Scientist: The target is 6-carboxy-5,6,7,8-tetrahydropterin synthase: MTVIAKTIEINMGHRLPNHNSKCRNLHGHRYKIEVGVQGELISSKGSSDEGMIIDFGDLKKIMVEIIDDVYDHGLVLSNEDHNLIQFLENPANGVKTKLVVVDFIPTVENLTRHWHDLLKPKLEEKKILLKYVKTWETPTCFAVYEDED

The starting design is a 94-residue minibinder: DDDDEEDSLPLYRLRAKNKDGDELEIVVYVTKNGRLYIDLYNLNDDDDDDYIEAEVELEPLEASDETEDKAINVSRQFARVILGPDFVVIEEEQ

In silico complex, binder last:
Amino acid sequence: MTVIAKTIEINMGHRLPNHNSKCRNLHGHRYKIEVGVQGELISSKGSSDEGMIIDFGDLKKIMVEIIDDVYDHGLVLSNEDHNLIQFLENPANGVKTKLVVVDFIPTVENLTRHWHDLLKPKLEEKKILLKYVKTWETPTCFAVYEDED
Amino acid sequence: DDDDEEDSLPLYRLRAKNKDGDELEIVVYVTKNGRLYIDLYNLNDDDDDDYIEAEVELEPLEASDETEDKAINVSRQFARVILGPDFVVIEEEQ
């Protein structure tokens, strides 16, 4: 079966609150996220997407809604990062940023699984099988998450 | 969005460290449109010239001396939260 893939890129900061060293500082990365999918070819005769698994524009729209709109130009922090979260959320400080609080340590491994789990039900609504999510934290370092089944 | 580079003026710079040797530089600047940004840099990294670790926007304020005071206050609170309450100012410039 043919696999098709789409990429998006976001700028996002994070930190790893359990580090005992210098890595507790905020770190910014340009993440590249690739989503690979399979499905039956669209058979709607005469439609603009006939013969496609999913229109790449429709796939991009799902990825943008789930990932880009929520995370791009933002910060992702573990819910254990109480002091930084409290500072960023305090209206008196007037900090304007997208802040996503998660219940895991925001490593590239965990972020990749997290985005996979968010994308999967949206793609299933369209009868599209999510094959993998691949996330580059740097141009040469990435994680891939695939379902165990 | 990459094409929207604007001229900016630094309002405030803070360089600080903690007892663990973590160093942080914070720069606050204003664009021609009056938007305020805080950029954070990790100073312990030896290989990057001007790598921004994080950038956040402050809520827009009317241009005034109070805007500069707020930028200084928020920057010092940022340093306290990231480096800890015992941080030491190495350099400070308005």

What does the site look like?

Colleague: One part is the target's stretch from Lys22 to Gly28, where the binder's Asp20 forms a salt bridge with Arg24. Another is the target's Gly94 to Thr97 loop, which pairs with the binder's fourth strand. The binder's helix rests against the target's Asn83, Leu84, Phe87 and Leu88. All structures here are computed, and each binding change comes from a prediction model's rating of the interface, not from measurement.

Scientist: The first round changes the binder's Asp20 to Asn, Leu58 to Ile and Ile82 to Pro. The originals contact the target's Arg24, Val95 and Leu26, respectively. What happens?

Colleague: A large predicted loss, with no reliable placement of the binder. Asn cannot form the salt bridge and proline tends to disrupt helices, so either could contribute.

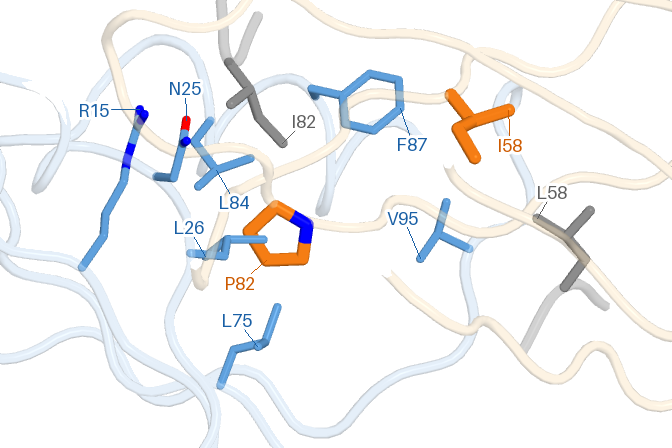
Leu58 to Ile and Ile82 to Pro, overlaid on the earlier pose near the target's Leu26, Leu84 and Val95, with old side chains gray, new ones orange and target residues blue. Here and below, any dashes link polar atoms that lie close in one sampled model; some don't hold up in repeat predictions, and the text doesn't count them.

Scientist: What about Glu53 to Leu with Phe78 to Ile? The binder's Glu53 touches the target's His27 and hydrogen-bonds to Gly28, while its Phe78 lies against the target's Phe87 and Leu88.

Colleague: Predicted affinity is lower, and the pose is uncertain. Ile may fill the hydrophobic patch less well, but the two replacements cannot be separated.

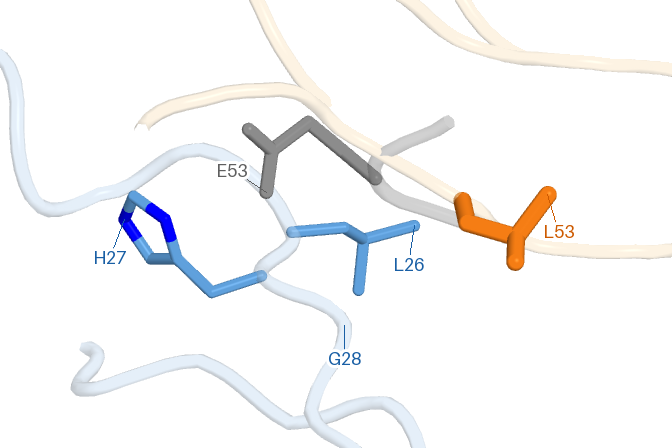
Glu53 to Leu, overlaid on the earlier pose beside the target's Leu26, His27 and Gly28.

Scientist: And Glu53 to Gln with Phe78 to Trp, at those same contacts?

Colleague: Again a predicted loss without a trustworthy pose. Perhaps the patch suits Phe's size and shape, though both rounds also remove the binder's Glu53 charge.

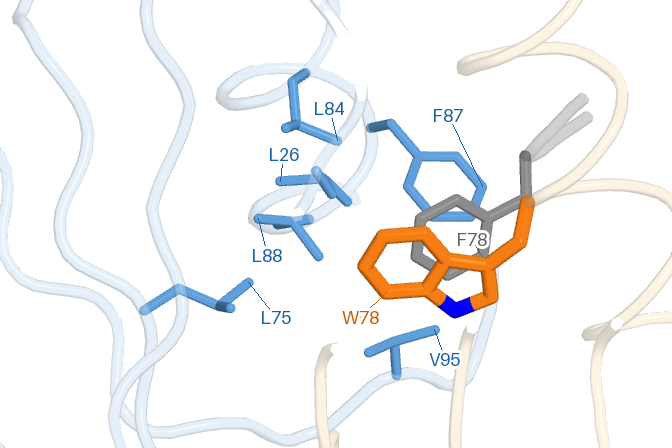
Phe78 to Trp among the target's Leu84, Phe87 and Leu88.

Scientist: Next come Asp1 to Tyr, Asn42 to Arg and Glu57 to Asp. The binder's Asp1 has no steady contact, its Asn42 grazes the target's Asn25 to His27, and its Glu57 pairs backbones with the target's Lys96.

Colleague: Predicted affinity is much lower, and no convincing pose emerges. A long, positive Arg might fit poorly near the target's Lys22 and Arg24, but that is conjecture.

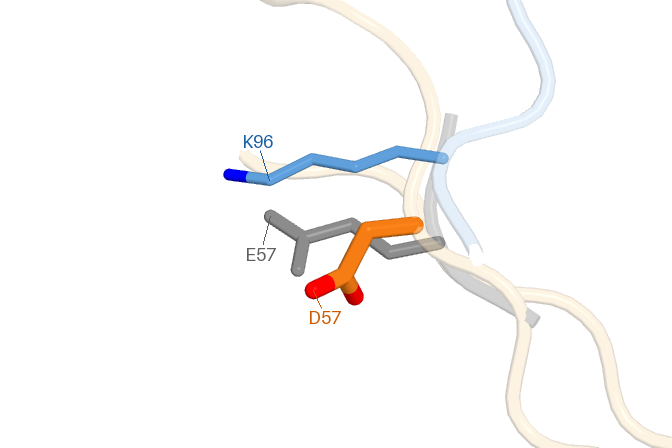
Glu57 to Asp, overlaid on the earlier pose beside the target's Lys96.

Scientist: Suppose Glu57 to Asp comes with Leu24 to Gln and Ile52 to Val, two binder positions that lack steady contacts?

Colleague: That brings a large predicted gain and becomes the working design. The binder's Gln24 touches the target's Asn25 and hydrogen-bonds to the Leu26 backbone, which a leucine side chain cannot do. The binder's Val52 pairs backbones with the target's Gly28 and touches His29, while its Asp57 keeps the bond to Lys96. The binder's Asp22, Leu40 and Asn42 also settle against the target, though its Lys70 loses a hydrogen bond. The new polar anchors probably help, but no replacement earns the credit alone.

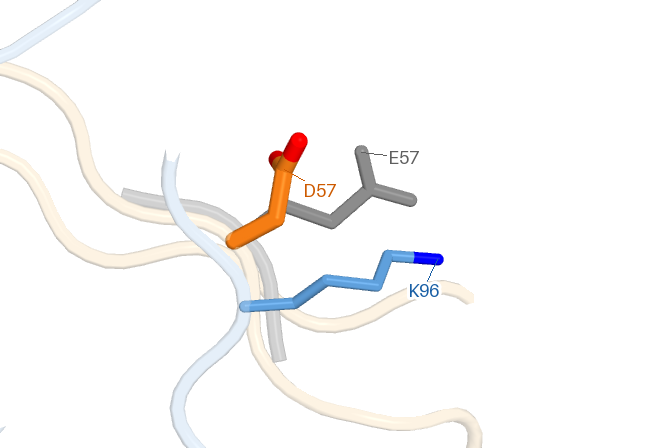
Glu57 to Asp beside the target's Lys96.

Scientist: From there, what of Leu40 to Phe, Ala54 to Tyr and Val74 to Gly? The binder's Leu40 meets the target's Leu26, its Ala54 meets His27, and its Val74 brushes Phe87 and Asn93.

Colleague: The predicted loss is large, and the binder has no dependable position. Added rings could crowd the interface, and glycine could loosen the helix.

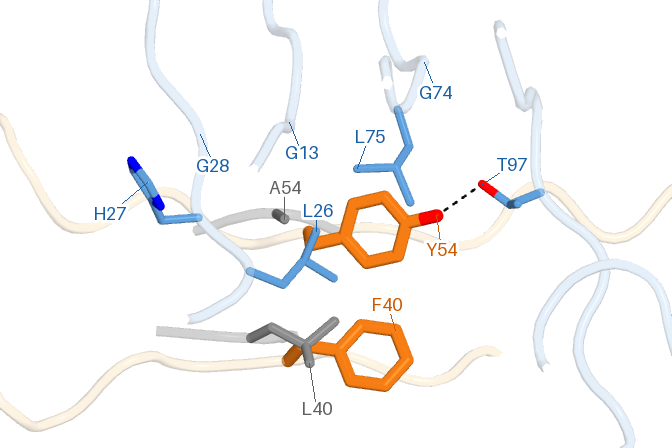
Ala54 to Tyr and Leu40 to Phe near the target's Leu26, His27 and Leu75.

Scientist: How about Asn42 to Asp and Tyr51 to Pro? The binder's Asn42 hydrogen-bonds to the target's Asn25 and touches His27, and its Tyr51 lies against His27 and His29.

Colleague: Predicted affinity falls sharply. Asp42 keeps the bond to the target's Asn25, but Pro51 makes no steady contact. The binder shifts and loses its backbone bonds to the target's Gly94 and Lys96. Proline may distort the loop, although Asp42's charge could also matter.

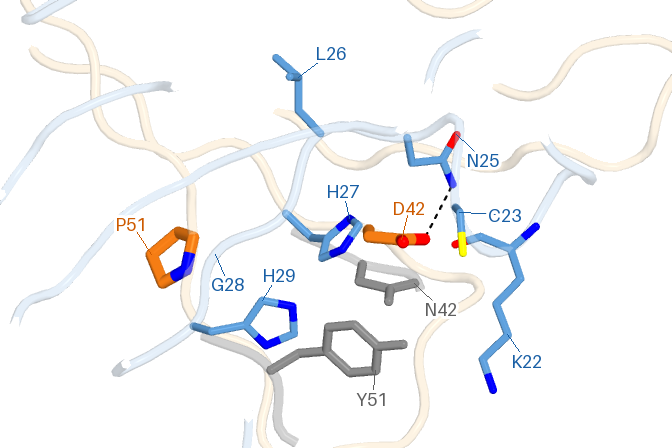
Asn42 to Asp and Tyr51 to Pro near the target's Asn25, His27 and His29.

Scientist: And Tyr51 to Asp, at those same histidines, with Gln77 to Leu, where the binder's helix touches the target's Phe87?

Colleague: Predicted affinity is about the same, so the working design stays. Asp51 hydrogen-bonds to the target's His29, and Leu77 still touches Phe87. The ring at binder position 51 seems dispensable if another contact replaces it.

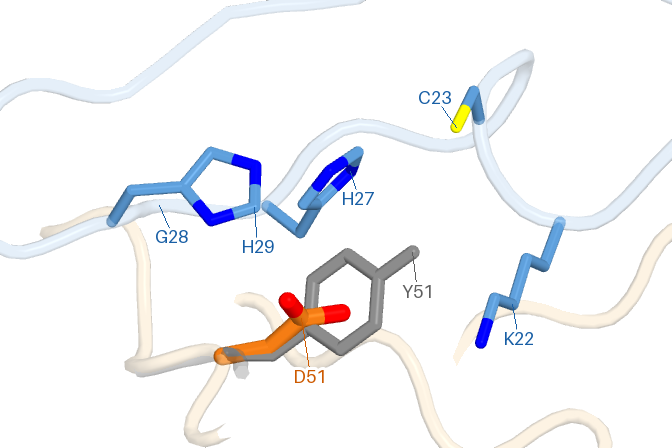
Tyr51 to Asp beside the target's His27 and His29.

Scientist: Now take Asp50 to Thr, Glu53 to Thr and Glu59 to Asn. The binder's Asp50 skims the target's Thr138 and Pro139, and its Glu53 now only grazes Gly28. Its Glu59 pairs backbones with the target's Gly94 and touches Lys96.

Colleague: They produce a large predicted loss. Thr50 only brushes the target's Gly28 and His29, Thr53 has no steady contact, and Asn59 loses the backbone bond and the Lys96 contact. Removing these negative charges may also weaken attraction to the site's basic residues.

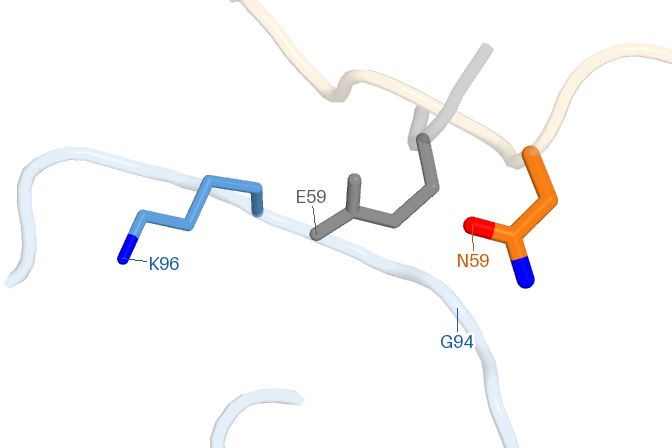
Glu59 to Asn beside the target's Gly94 and Lys96.

Scientist: What follows from Asp22 to Val and Val81 to Ala? The binder's Asp22 forms a salt bridge with the target's Arg24, and its Val81 touches Asn83, Leu84 and Phe87.

Colleague: A predicted gain, and this pair joins the working design. Val22 gives up the salt bridge but rests against the target's Arg24 and Asn25. Ala81 keeps the Leu84 and Phe87 contacts, and the binder's Ile82 now reaches Leu84 too. Val suits a strand and Ala a helix, which may help both sit well, though their contributions are not separable.

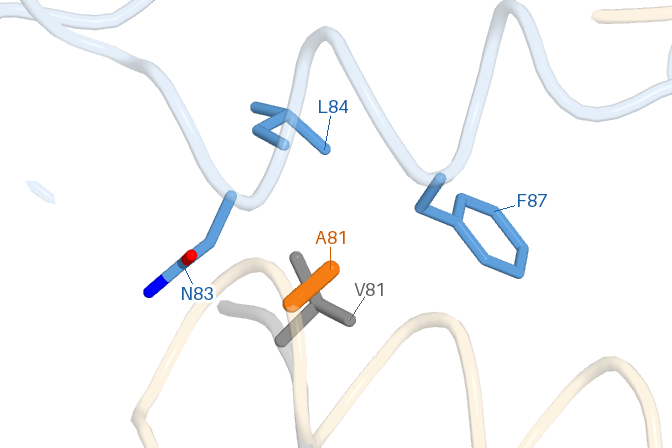
Val81 to Ala near the target's Asn83, Leu84 and Phe87.

Scientist: Then there are Asp2 to Glu, Asp50 to Leu and Ala54 to Phe. The binder's Asp2 has no steady contact, its Asp50 skims the target's His29, Thr138 and Pro139, and its Ala54 touches His27.

Colleague: Predicted affinity is lower. Glu2 still has no steady partner. Leu50 contacts the target's Asn11, His29 and Arg30 and takes over the Gly28 backbone bond from the binder's Val52. Phe54 reaches the target's Leu26, Leu75, Val95 and Thr97, while the binder's Val56 loses Leu75. The new contacts may simply displace better ones.

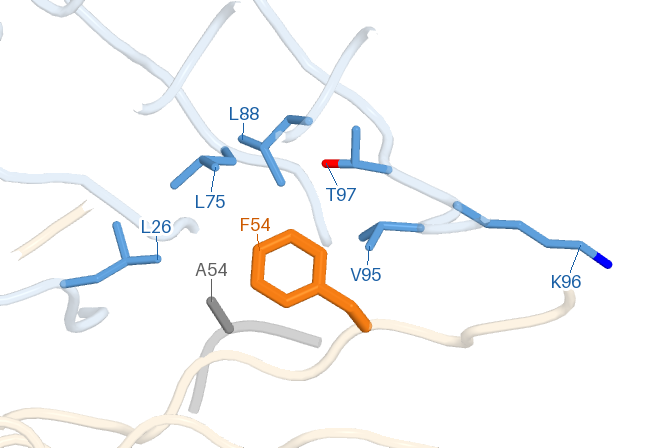
Ala54 to Phe near the target's Leu26, Leu75, Val95 and Thr97, with the old binder overlaid on the new pose.

Scientist: What about Val28 to Ala and Val74 to Arg? The binder's Val28 has no steady contact, and its Val74 lightly touches the target's Phe87, Asn93 and Val95.

Colleague: The result is a large predicted loss with an unresolved pose. Arg may suit that largely nonpolar spot poorly, or Ala28 may weaken the binder's own fold.

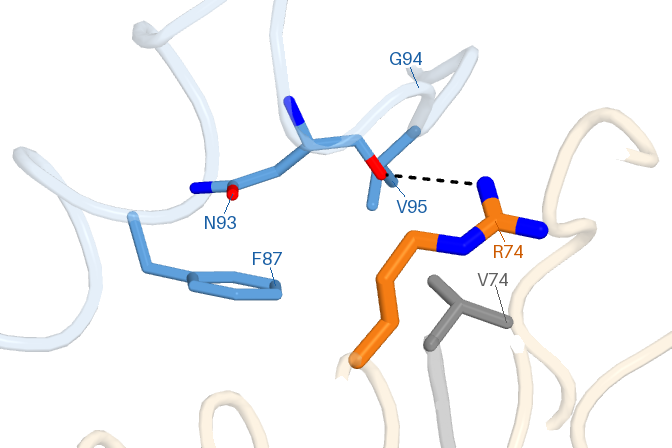
Val74 to Arg near the target's Phe87, Asn93 and Val95.

Scientist: And Asp50 to Leu, Ala54 to Phe and Val74 to Arg together, each starting from the contacts just described?

Colleague: Predicted affinity is far lower. The binder shifts, and its Val22 and Glu23 lose their hold on the target's Arg24 and Asn25. Leu50 and Arg74 make only glancing contacts, while Phe54 touches the target's Met12, Gly13, Leu26, Gly28 and Leu75. The loss exceeds that of the similar round with Glu2, which casts suspicion on Arg74.

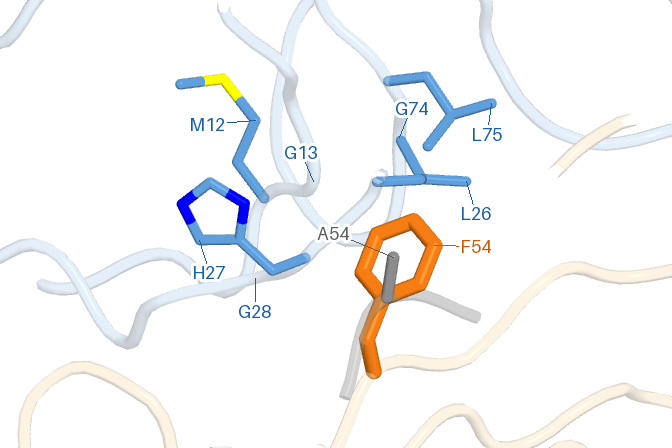
Ala54 to Phe among the target's Met12, Gly13, Leu26, Gly28 and Leu75.

Scientist: Suppose Asp50 to Leu and Val74 to Arg come with Thr67 to Ile, a binder helix position without steady contact?

Colleague: Another large predicted loss, with no settled pose or contacts to explain it. Arg74 recurs, but never on its own.

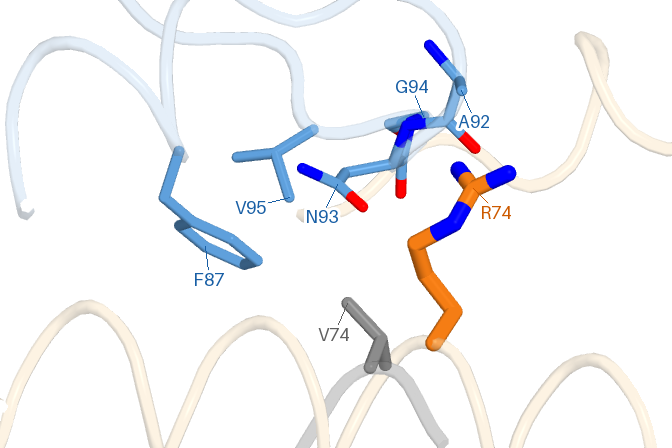
Val74 to Arg, overlaid on the earlier pose near the target's Phe87, Asn93 and Val95.

Scientist: And just Ala54 to Phe with Val74 to Arg, by the target's His27 and Phe87 respectively?

Colleague: Predicted affinity is again much lower, so the loss does not require Leu50. Phe54 meets the target's Met12, Gly13, Gly28 and Leu75, and Arg74 only grazes Asn93 and Gly94. The binder's Gln24, Asn42 and Val56 each lose a contact, suggesting that the added bulk unsettles the fit.

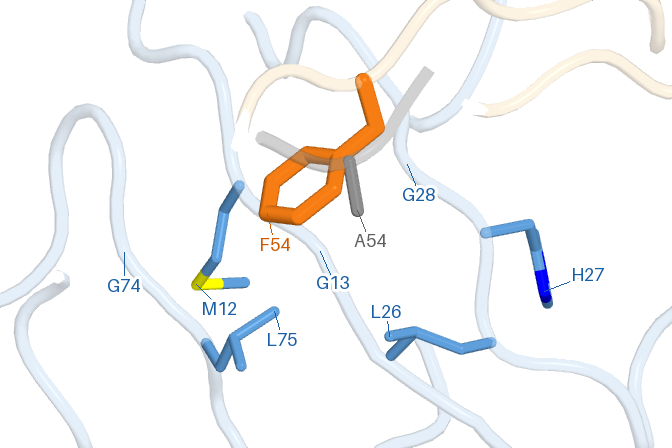
Ala54 to Phe near the target's Met12, Gly13, Gly28 and Leu75.

Scientist: Which design is best overall?

Colleague: The working design carrying Asp22 to Val, Leu24 to Gln, Ile52 to Val, Glu57 to Asp and Val81 to Ala. Its predicted affinity is far higher than at the start, and its interface is confidently modelled.

Its sequence is: DDDDEEDSLPLYRLRAKNKDGVEQEIVVYVTKNGRLYIDLYNLNDDDDDDYVEAEVDLEPLEASDETEDKAINVSRQFARAILGPDFVVIEEEQ

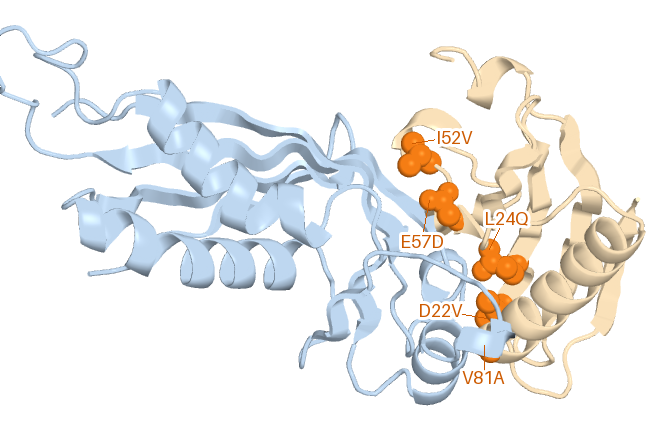
The whole final complex, with the target pale blue, the binder pale orange and side chains that differ from the start as orange spheres.

Scientist: So what does this target want from a binder?

Colleague: The predictions favor backbone pairing from binder positions 52, 57 and 59 to the target's Gly28, Lys96 and Gly94. They favor polar anchors nearby, with the binder's Asp20 at the target's Arg24, its Asn42 at Asn25 and its Gln24 at the Leu26 backbone, alongside a compact Val22. The binder's hydrophobic Leu40, Val56, Leu58, Phe78, Ala81 and Ile82 cover the patch formed by the target's Leu26, Leu75, Leu84, Phe87, Leu88 and Val95. Binder positions 51 and 77 seem to allow some variety.

The predictions disfavor aromatic rings at binder position 54, Arg or Gly at 74, proline at 51 or 82, and stripping the acidic residues from 50, 53 and 59. Those replacements all come with others, so each warning is an inference.